Binder design against a pyridoxamine 5'-phosphate oxidase domain protein

The target was the pyridoxamine 5'-phosphate oxidase N-terminal domain-containing protein from Microbacterium.

Target sequence: MTIDASDRAAVAHFVRVCGSGVVATVGRDGAPQVAHIALTATDEGVLVFDAASDSREARSIRERPHVAVAVTGADTSVQLEGRARITRDEERWRLGEACSERFPGSRALDAGFEIIAVDVHGVRIHDASEHPPRVIDAAWT

Starting minibinder sequence: PLTKEEVVDRAFEAADDPEEMLAALRRALRSLLEDGVFSYAEADEAQRLAADRLVEEYGFDPKRRRR

Predicted structure:
């Protein structure tokens, strides 16, 4: 499956199909941290996941919002970079509905959980379905 | 007009276990928000009330569920 890195909807669809990924956050001292998470995306390419309000991920994002996300399928790996934000009010409930639609039984709208949106500014796709494998970059502005 | 406490009470009465209680509450709050009966702040307060009651009455902490 070939994905156009500039096509936000196509990348978002790949993320939704995979349903999980690894999020990298920046901790104290600039140290990288990773967590495997359930993950979805809006059609516009905003990544969405949840985390406990007292989680390391939520704490790191509040102070240092730069994140990277890796989503891997069978022959395709997508790496996304952007800025995470803790959602509130109408946006939180709207994105929480997206989480519930993708993941029945989602905890995202429960008290004690944050719904985190990632505004993506860059995408790298590693496509091993071809020979030789291809790497494609796109900026999302 | 329903209060936060009444909405939580009804959701808890509708279910047999804490995870289903939370699901019932989410559905009720979604409907109340769509109808303009609750503000987002009131919905968030109901969620906090429910979480506190689950810990205190059922020993269930929603934050400690598996990822």
């Amino acid at each position: 499956m070939t994905i156009d890195a500039s096509d936000r909807a196509a990348v978002a669809h790949f993320v939704r199909v995979c349903g999980s990924g690894v999020v990298a956050t920046v901790g104290r001292d600039g140290a990288p941290q990773v967590a495997h998470i359930a993950l979805t995306a809006t059609d516009e390419g905003v990544l969405v996941f949840d985390a406990a309000s007292d989680s390391r991920e939520a704490r790191s994002i509040r102070e240092r919002p730069h994140v990277a996300v890796a989503v891997t399928g069978a022959d395709t790996s997508v790496q996304l970079e952007g800025r995470a934000r803790i959602t509130r009010d109408e946006e939180r409930w709207r994105l929480g509905e997206a989480c519930s639609e993708r993941f029945p039984g989602s905890r995202a709208l429960d008290a004690g959980f944050e719904i985190i949106a990632v505004d993506v500014h860059g995408v790298r796709i590693h496509d091993a379905s071809e020979h030789p494998p291809r790497v494609i970059d796109a900026a999302w502005t | 007009p329903l209060t936060k406490e009444e909405v939580v009470d009804r959701a808890f009465e509708a279910a047999d276990d804490p995870e289903e209680m939370l699901a019932a509450l989410r559905r009720a709050l979604r409907s109340l928000l769509e109808d303009g009966v609750f503000s987002y702040a009131e919905a968030d307060e109901a969620q906090r009330l429910a979480a506190d009651r689950l810990v205190e009455e059922y020993g269930f902490d929603p934050k400690r569920r598996r990822r």

All structures and binding outcomes described here were predicted by computation, and none was measured in an experiment.

Trial 1. The starting design served as the first reference, meaning the best design so far, on which each mutation was made and judged. D52E lengthened an acidic side chain in binder helix 3 that had no stable contact with the target. The takeaway for D52E was that predicted binding held steady. Glu52 also stayed out of the interface, and a salt bridge from binder Arg64 to target Asp54 disappeared at no apparent cost. The mutation was not kept.

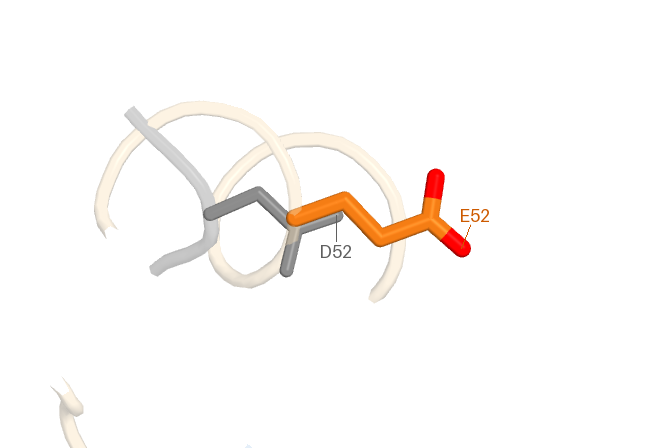
D52E, with the old side chain in gray and the new in orange; target residues, blue in close-ups, are too distant to appear here. Here and below, any dashes link polar atoms that lie close in one sampled model; some don't hold up in repeat predictions, and the text doesn't count them.

Trial 2. R10E reversed a charge in binder helix 1, where Arg10 had no lasting contact with the target. Placed in the reference, R10E seemed favorable to predicted binding, and it was carried forward. Glu10 did not engage the target either, and binder Lys63 stopped resting against target Asp54, so the contacts did not explain the gain. An effect on the binder's own charge balance was one possibility.

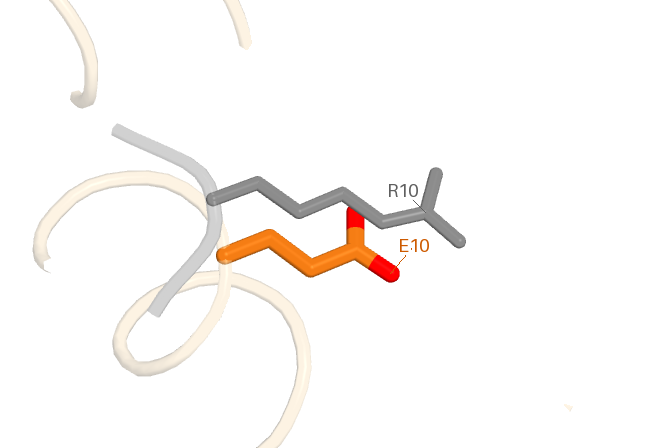
R10E, with no target residue near enough to be drawn.

Trial 3. Y40K put a flexible, positive side chain in binder helix 3, where Tyr40 lay against target Asp89, Glu90 and Trp93. The mutation was worth a look, because it severely impaired predicted binding, and it was discarded. The variant could not be placed reliably on the target. Although lysine might seem a natural partner for the acidic residues, the broad ring of tyrosine, reaching Trp93, probably mattered more than a complementary charge.

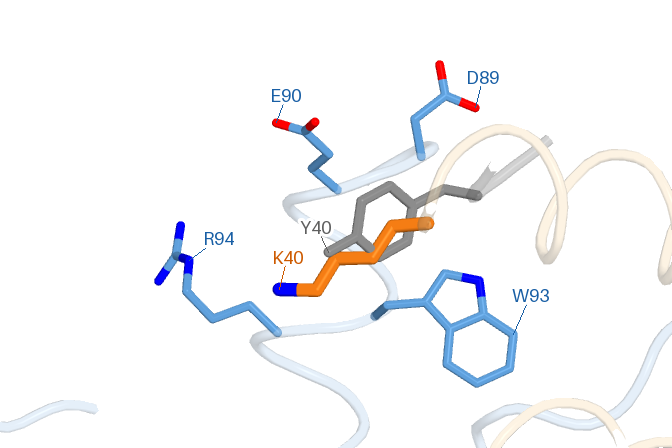
Y40K beside target Asp89, Glu90, Trp93 and Arg94.

Trial 4. Q47R replaced Gln47 of binder helix 3, which hydrogen-bonded to the backbone of target Leu109 and touched Ala111. The upshot was that predicted binding deteriorated sharply, so the reference stood. No trustworthy binding geometry emerged. Arginine may have been too long, or its charge too costly to shield from water, in a position so close to the target's backbone.

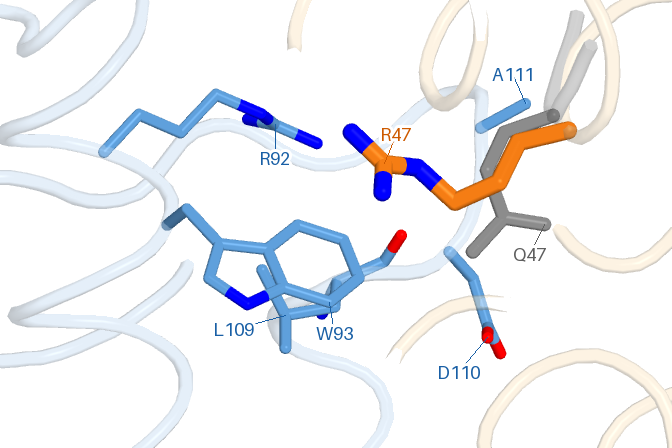
Q47R among target Arg92, Trp93, Leu109, Asp110 and Ala111.

Trial 5. L29V shortened a hydrophobic side chain in binder helix 2 that leaned on target Trp93. In the reference, this mutation appeared unfavorable to computed binding, and leucine stayed. Val29 still reached Trp93, but being a carbon smaller it probably covered the ring less well. Valine also branches next to the backbone, which generally makes it a poorer helix former than leucine.

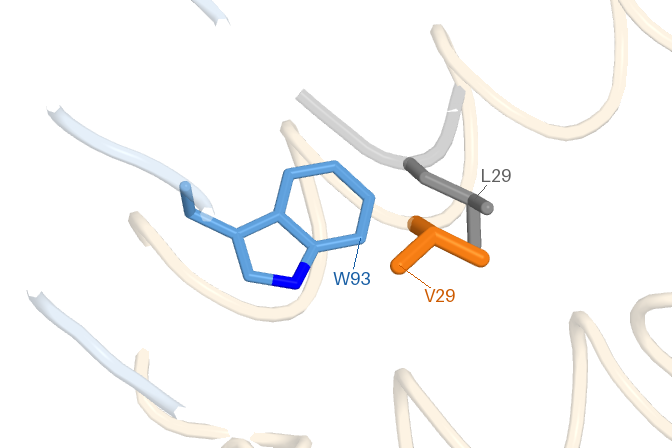
L29V next to target Trp93.

Trial 6. D44Q exchanged an acid for a longer, neutral amide in binder helix 3. In the reference, Asp44 sat near the like charge of target Asp89; in the starting model it had also formed a salt bridge with Arg92 and a hydrogen bond to Trp93. D44Q deserved attention because it impaired modelled binding, and it was dropped. Gln44 only grazed target Arg92, while binder Gln47 gained a hydrogen bond to that residue and binder Arg65 lost its backbone hydrogen bond to target Arg107. A negative charge near Arg92 was apparently worth more than relief from the repulsion of Asp89.

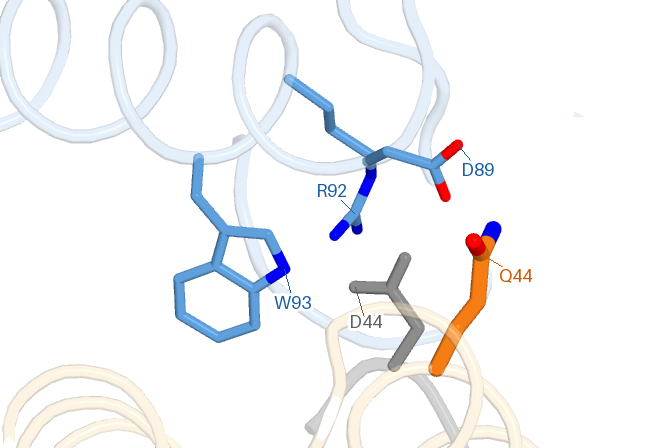
D44Q with target Asp89, Arg92 and Trp93.

Trial 7. R30Y introduced an aromatic ring into binder helix 2, where Arg30 only brushed target Glu97, Ser100 and Leu109. The takeaway was that predicted binding stayed about level, and the reference was unchanged. Tyr30 lay against target Trp93, Glu97 and Leu109 and hydrogen-bonded to the backbone of Trp93 and Glu97. Elsewhere, binder Gln47 gained contact with Trp93, but binder Arg65 lost its salt bridge to target Asp110. The gains and the loss may have cancelled.

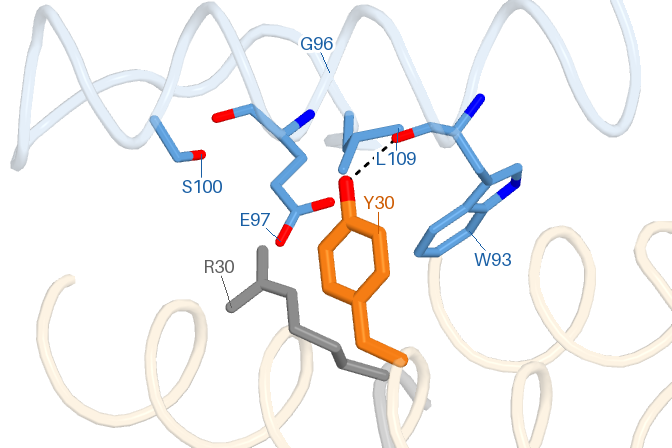
R30Y among target Trp93, Gly96, Glu97, Ser100 and Leu109.

Trial 8. L22F enlarged Leu22 of binder helix 2, which made only glancing contact with target Asp110. Placed in the reference, it seemed strongly unfavorable to predicted binding and was rejected. Phe22 pressed against target Asp110 and Ala111, binder Gln47 gained contacts with target Arg92 and Trp93, and binder Arg65 lost its backbone hydrogen bond to target Arg107. These changes did not readily explain so large a loss, though the ring may have crowded the target loop or kept water from the charged Asp110.

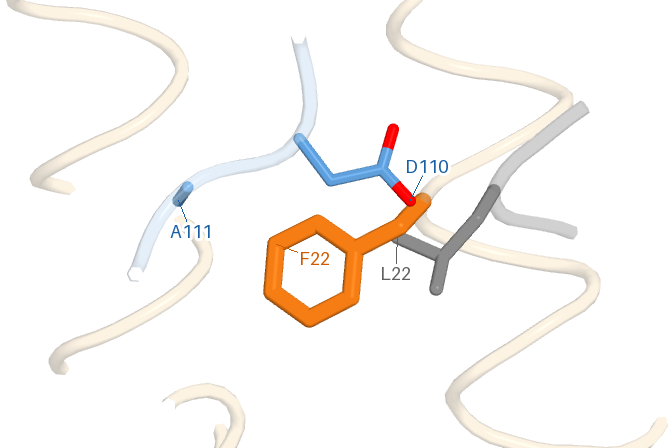
L22F beside target Asp110 and Ala111.

Trial 9. Q47M put a nonpolar side chain of similar length in place of Gln47 in binder helix 3, which touched target Ala111 and hydrogen-bonded to the Leu109 backbone. Q47M merited a look because it improved predicted binding, and it joined R10E in the reference. Met47 settled against target Trp93 and Asp110. Binder Arg30 now also met Trp93, and binder Phe60 met target Arg107, although binder Arg65 lost its backbone hydrogen bond there. A flexible, uncharged chain fitted against the tryptophan probably repaid the loss of glutamine's hydrogen bond.

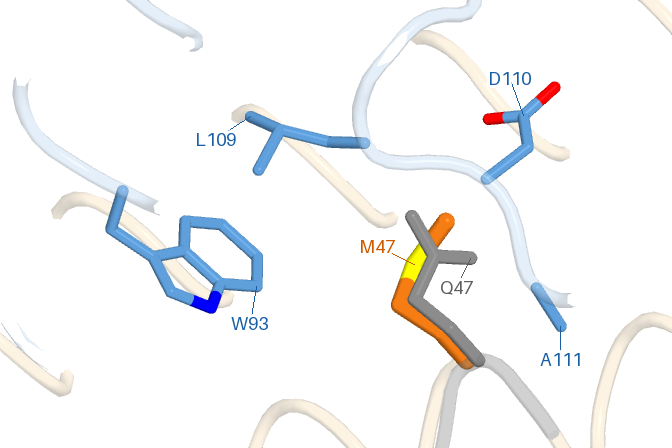
Q47M with target Trp93, Leu109, Asp110 and Ala111.

Trial 10. Y40P placed proline near the start of binder helix 3, where Tyr40 contacted target Asp89, Glu90 and Trp93. The upshot for Y40P was that computed binding deteriorated, and tyrosine was retained. Pro40 still touched the acidic residues but no longer reached Trp93. Proline is often tolerated in the first turn of a helix, so the missing aromatic contact was a likelier cause than a broken helix.

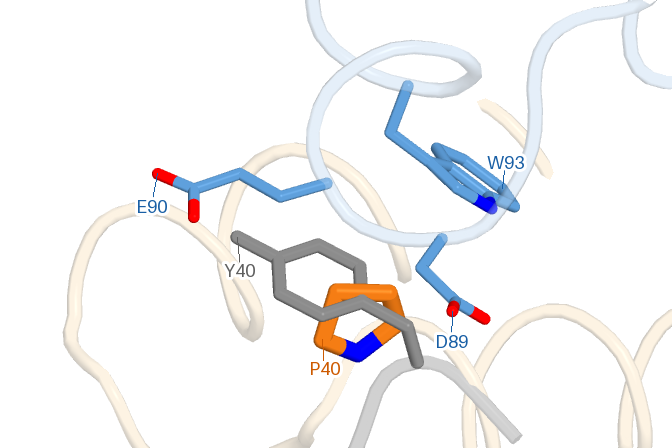
Y40P beside target Asp89, Glu90 and Trp93.

Trial 11. D44E lengthened Asp44 of binder helix 3 while preserving its charge. In this reference, the aspartate lay near target Asp89, formed a salt bridge with Arg92 and hydrogen-bonded to Trp93. The mutation appeared inconsequential for predicted binding and was not adopted. Glu44 held no persistent contact with the target, and binder Met47 lost touch with Trp93. Set beside the neutral glutamine of trial 6, this suggested that negative charge in the area mattered more than any exact pairing.

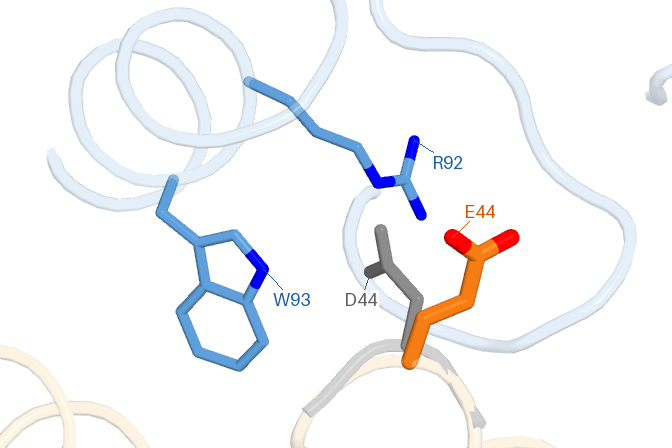
D44E with target Arg92 and Trp93.

Trial 12. P62V changed a proline in the binder's C-terminal loop that had no consistent contact with the target. It was worth noting because it improved modelled binding, and the reference became R10E/Q47M/P62V. Val62 made a backbone hydrogen bond to target Arg107 and rested against Asp110. Proline restricts the backbone and lacks an amide hydrogen, so replacing it may have let the binder's loop lie more closely along the target's, with valine adding a small packing surface.

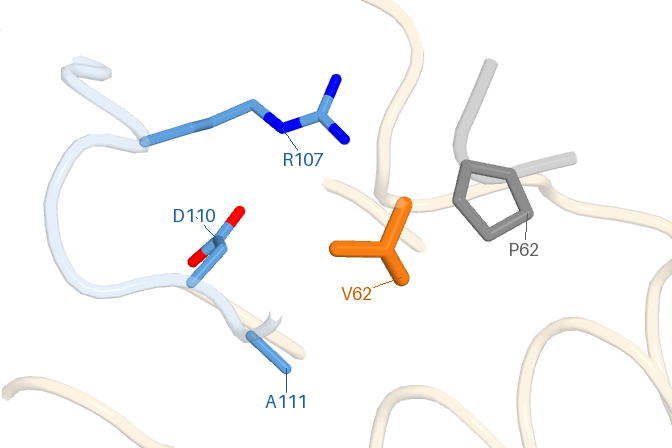
P62V near target Arg107, Asp110 and Ala111.

Trial 13. Y40P was tried again in the updated reference, where Tyr40 of binder helix 3 still lay against target Asp89, Glu90 and Trp93. The takeaway was that predicted binding declined, and the mutation was set aside. As before, Pro40 kept contact with Asp89 and Glu90 but not Trp93. The altered loop apparently did nothing to lessen the value of tyrosine's contact with the tryptophan.

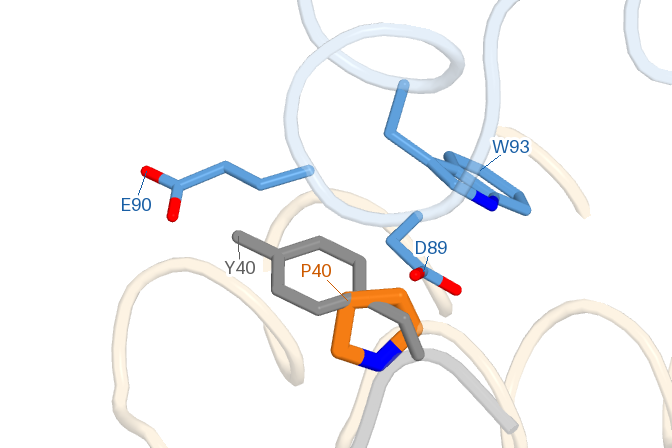
Y40P with target Asp89, Glu90 and Trp93.

Trial 14. R65S put a small polar residue in the binder's C-terminal loop, where Arg65 only skimmed target Arg107. In the reference it seemed to make little difference to computed binding, and it was not carried forward. Ser65 formed a hydrogen bond to Arg107. Such a bond near a chain end probably earned little, since it would compete with water and restrain a mobile segment.

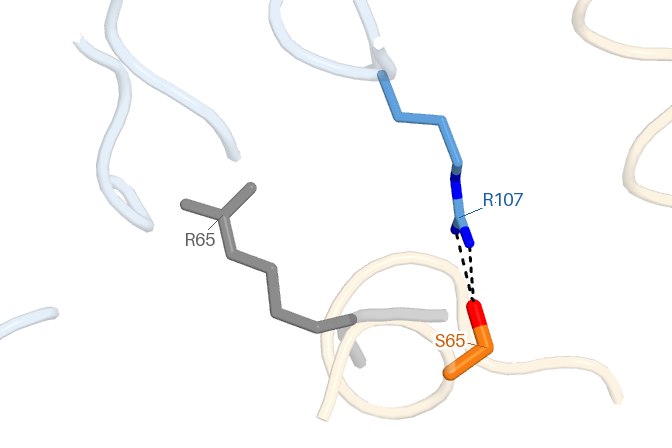
R65S near target Arg107, with the old binder superimposed on the new pose.

Trial 15. D44W brought a large aromatic side chain into binder helix 3, where Asp44 paired with target Arg92, hydrogen-bonded to Trp93 and lay close to Asp89. It was instructive because it greatly impaired predicted binding, and aspartate stayed. The modelling found no convincing arrangement of the complex. Tryptophan removed the negative charge and probably demanded more room than the site offered.

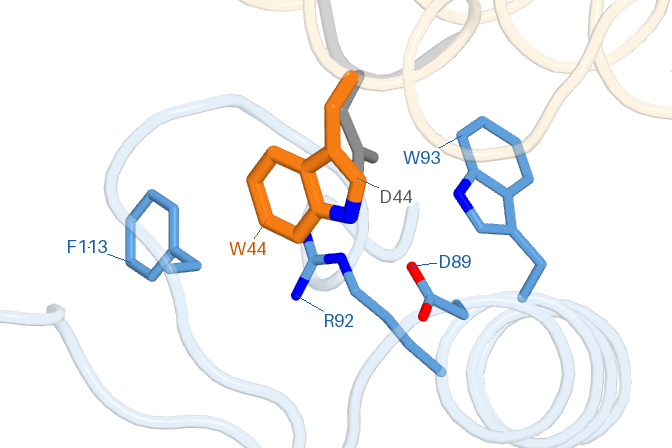
D44W with target Asp89, Arg92, Trp93 and Phe113, the variant overlaid on the earlier design's pose.

Trial 16. M47L swapped one hydrophobic residue for another in binder helix 3, where Met47 touched target Trp93 and Asp110. The upshot was that modelled binding deteriorated steeply, so methionine was retained. Leu47 kept Trp93 but lost Asp110. In the binder's loop, Phe60 lost its packing and Val62 its backbone hydrogen bond with target Arg107, while Arg65 gained bonds to target Asp110 and the Gly105 backbone. Hydrophobicity alone seemed insufficient: branched leucine probably could not fit where the slender methionine did.

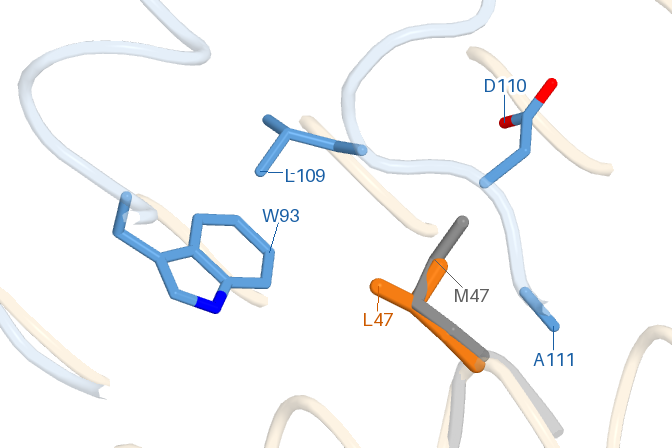
M47L among target Trp93, Leu109, Asp110 and Ala111.

Trial 17. R64Q removed a positive charge from the binder's C-terminal loop, where Arg64 made slight contact with target Arg107. Placed in the reference, it appeared neutral for predicted binding and was not kept. Gln64 made a backbone hydrogen bond to Arg107, while binder Val62 lost its own and binder Phe60 no longer lay against that residue. The loop seemed able to hold Arg107 in alternative ways of similar value, which suggested that these same losses did not alone explain trial 16.

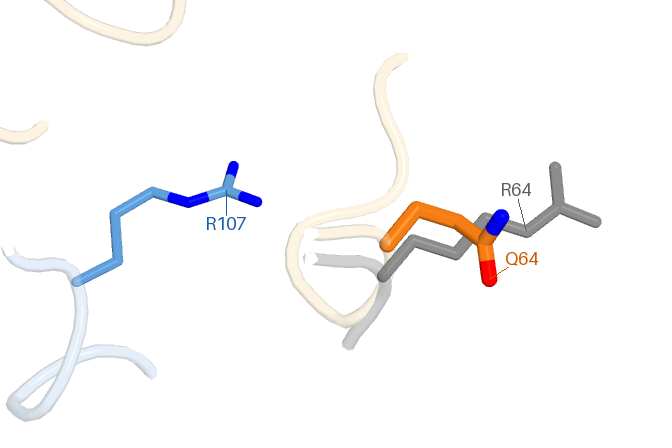
R64Q next to target Arg107.

Trial 18. A43Y replaced a methyl group with a phenolic side chain in binder helix 3, where Ala43 sat against target Trp93. It deserved a look because it drastically impaired computed binding, and the reference stood. No dependable model of the bound variant was obtained. Alanine's small size probably let the helix approach Trp93 closely, leaving no space for another ring.

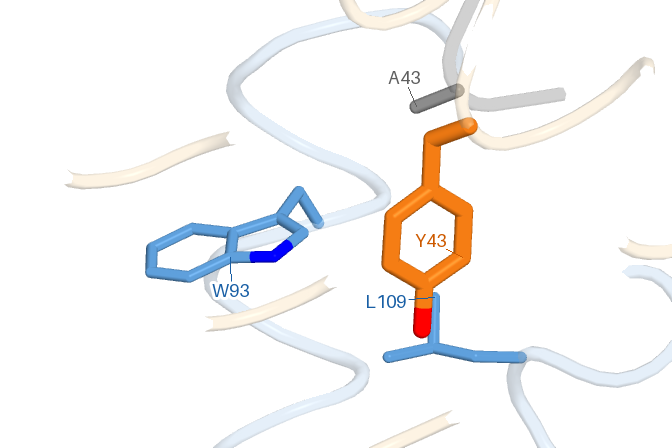
A43Y beside target Trp93 and Leu109.

Trial 19. D44Y put tyrosine in place of Asp44 in binder helix 3, the neighbor of target Asp89 and bonding partner of Arg92 and Trp93. The takeaway for D44Y was that predicted binding fell sharply, and the mutation was discarded. The variant's position on the target could not be settled. As with tryptophan, added bulk together with lost charge was the likely cause.

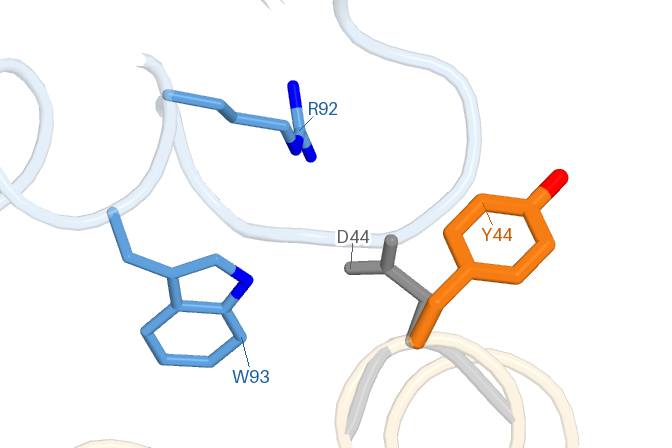
D44Y with target Arg92 and Trp93, the variant overlaid on the earlier design's pose.

The best design overall was R10E/Q47M/P62V. It was predicted to bind far better than the starting design, and its interface was modelled with confidence.

Final sequence: PLTKEEVVDEAFEAADDPEEMLAALRRALRSLLEDGVFSYAEADEAMRLAADRLVEEYGFDVKRRRR

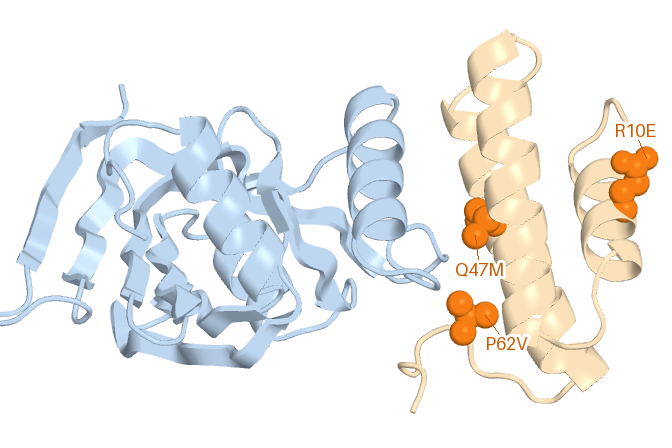
The whole final complex, with the target in pale blue, the binder in pale orange and the side chains that differ from the start as orange spheres.

The predictions favored a binder that surrounded target Trp93, using Leu29, Arg30 and Leu33 from helix 2 and Tyr40, Ala43, Asp44 and Met47 from helix 3. Among the residues tried, they preferred leucine to valine at binder position 29, an aromatic ring at 40, a small side chain at 43 and a flexible, unbranched, nonpolar one at 47. Position 44, near target Arg92, was best served by an acid, either aspartate or glutamate, while position 30 accepted arginine or tyrosine.

They also favored a hold on the target loop from Ser106 to Asp110. Binder Arg26, which like Leu33 was never varied, hydrogen-bonded to the Ser106 backbone, lay against Leu109 and formed a salt bridge with Asp110. Binder Phe60 and Val62 engaged target Arg107, with valine preferred to proline, whereas binder positions 64 and 65 tolerated neutral polar replacements. Away from the interface, glutamate was favored over arginine at binder position 10, for reasons the contacts did not reveal.

The binder changes to avoid, according to the predictions, were aromatic bulk at 22, 43 or 44, loss of the negative charge at 44, lysine or proline at 40, and arginine or leucine at 47. Extra contacts alone did not ensure better predicted binding, which appeared to depend most on side chains of suitable size, shape and charge around target Trp93.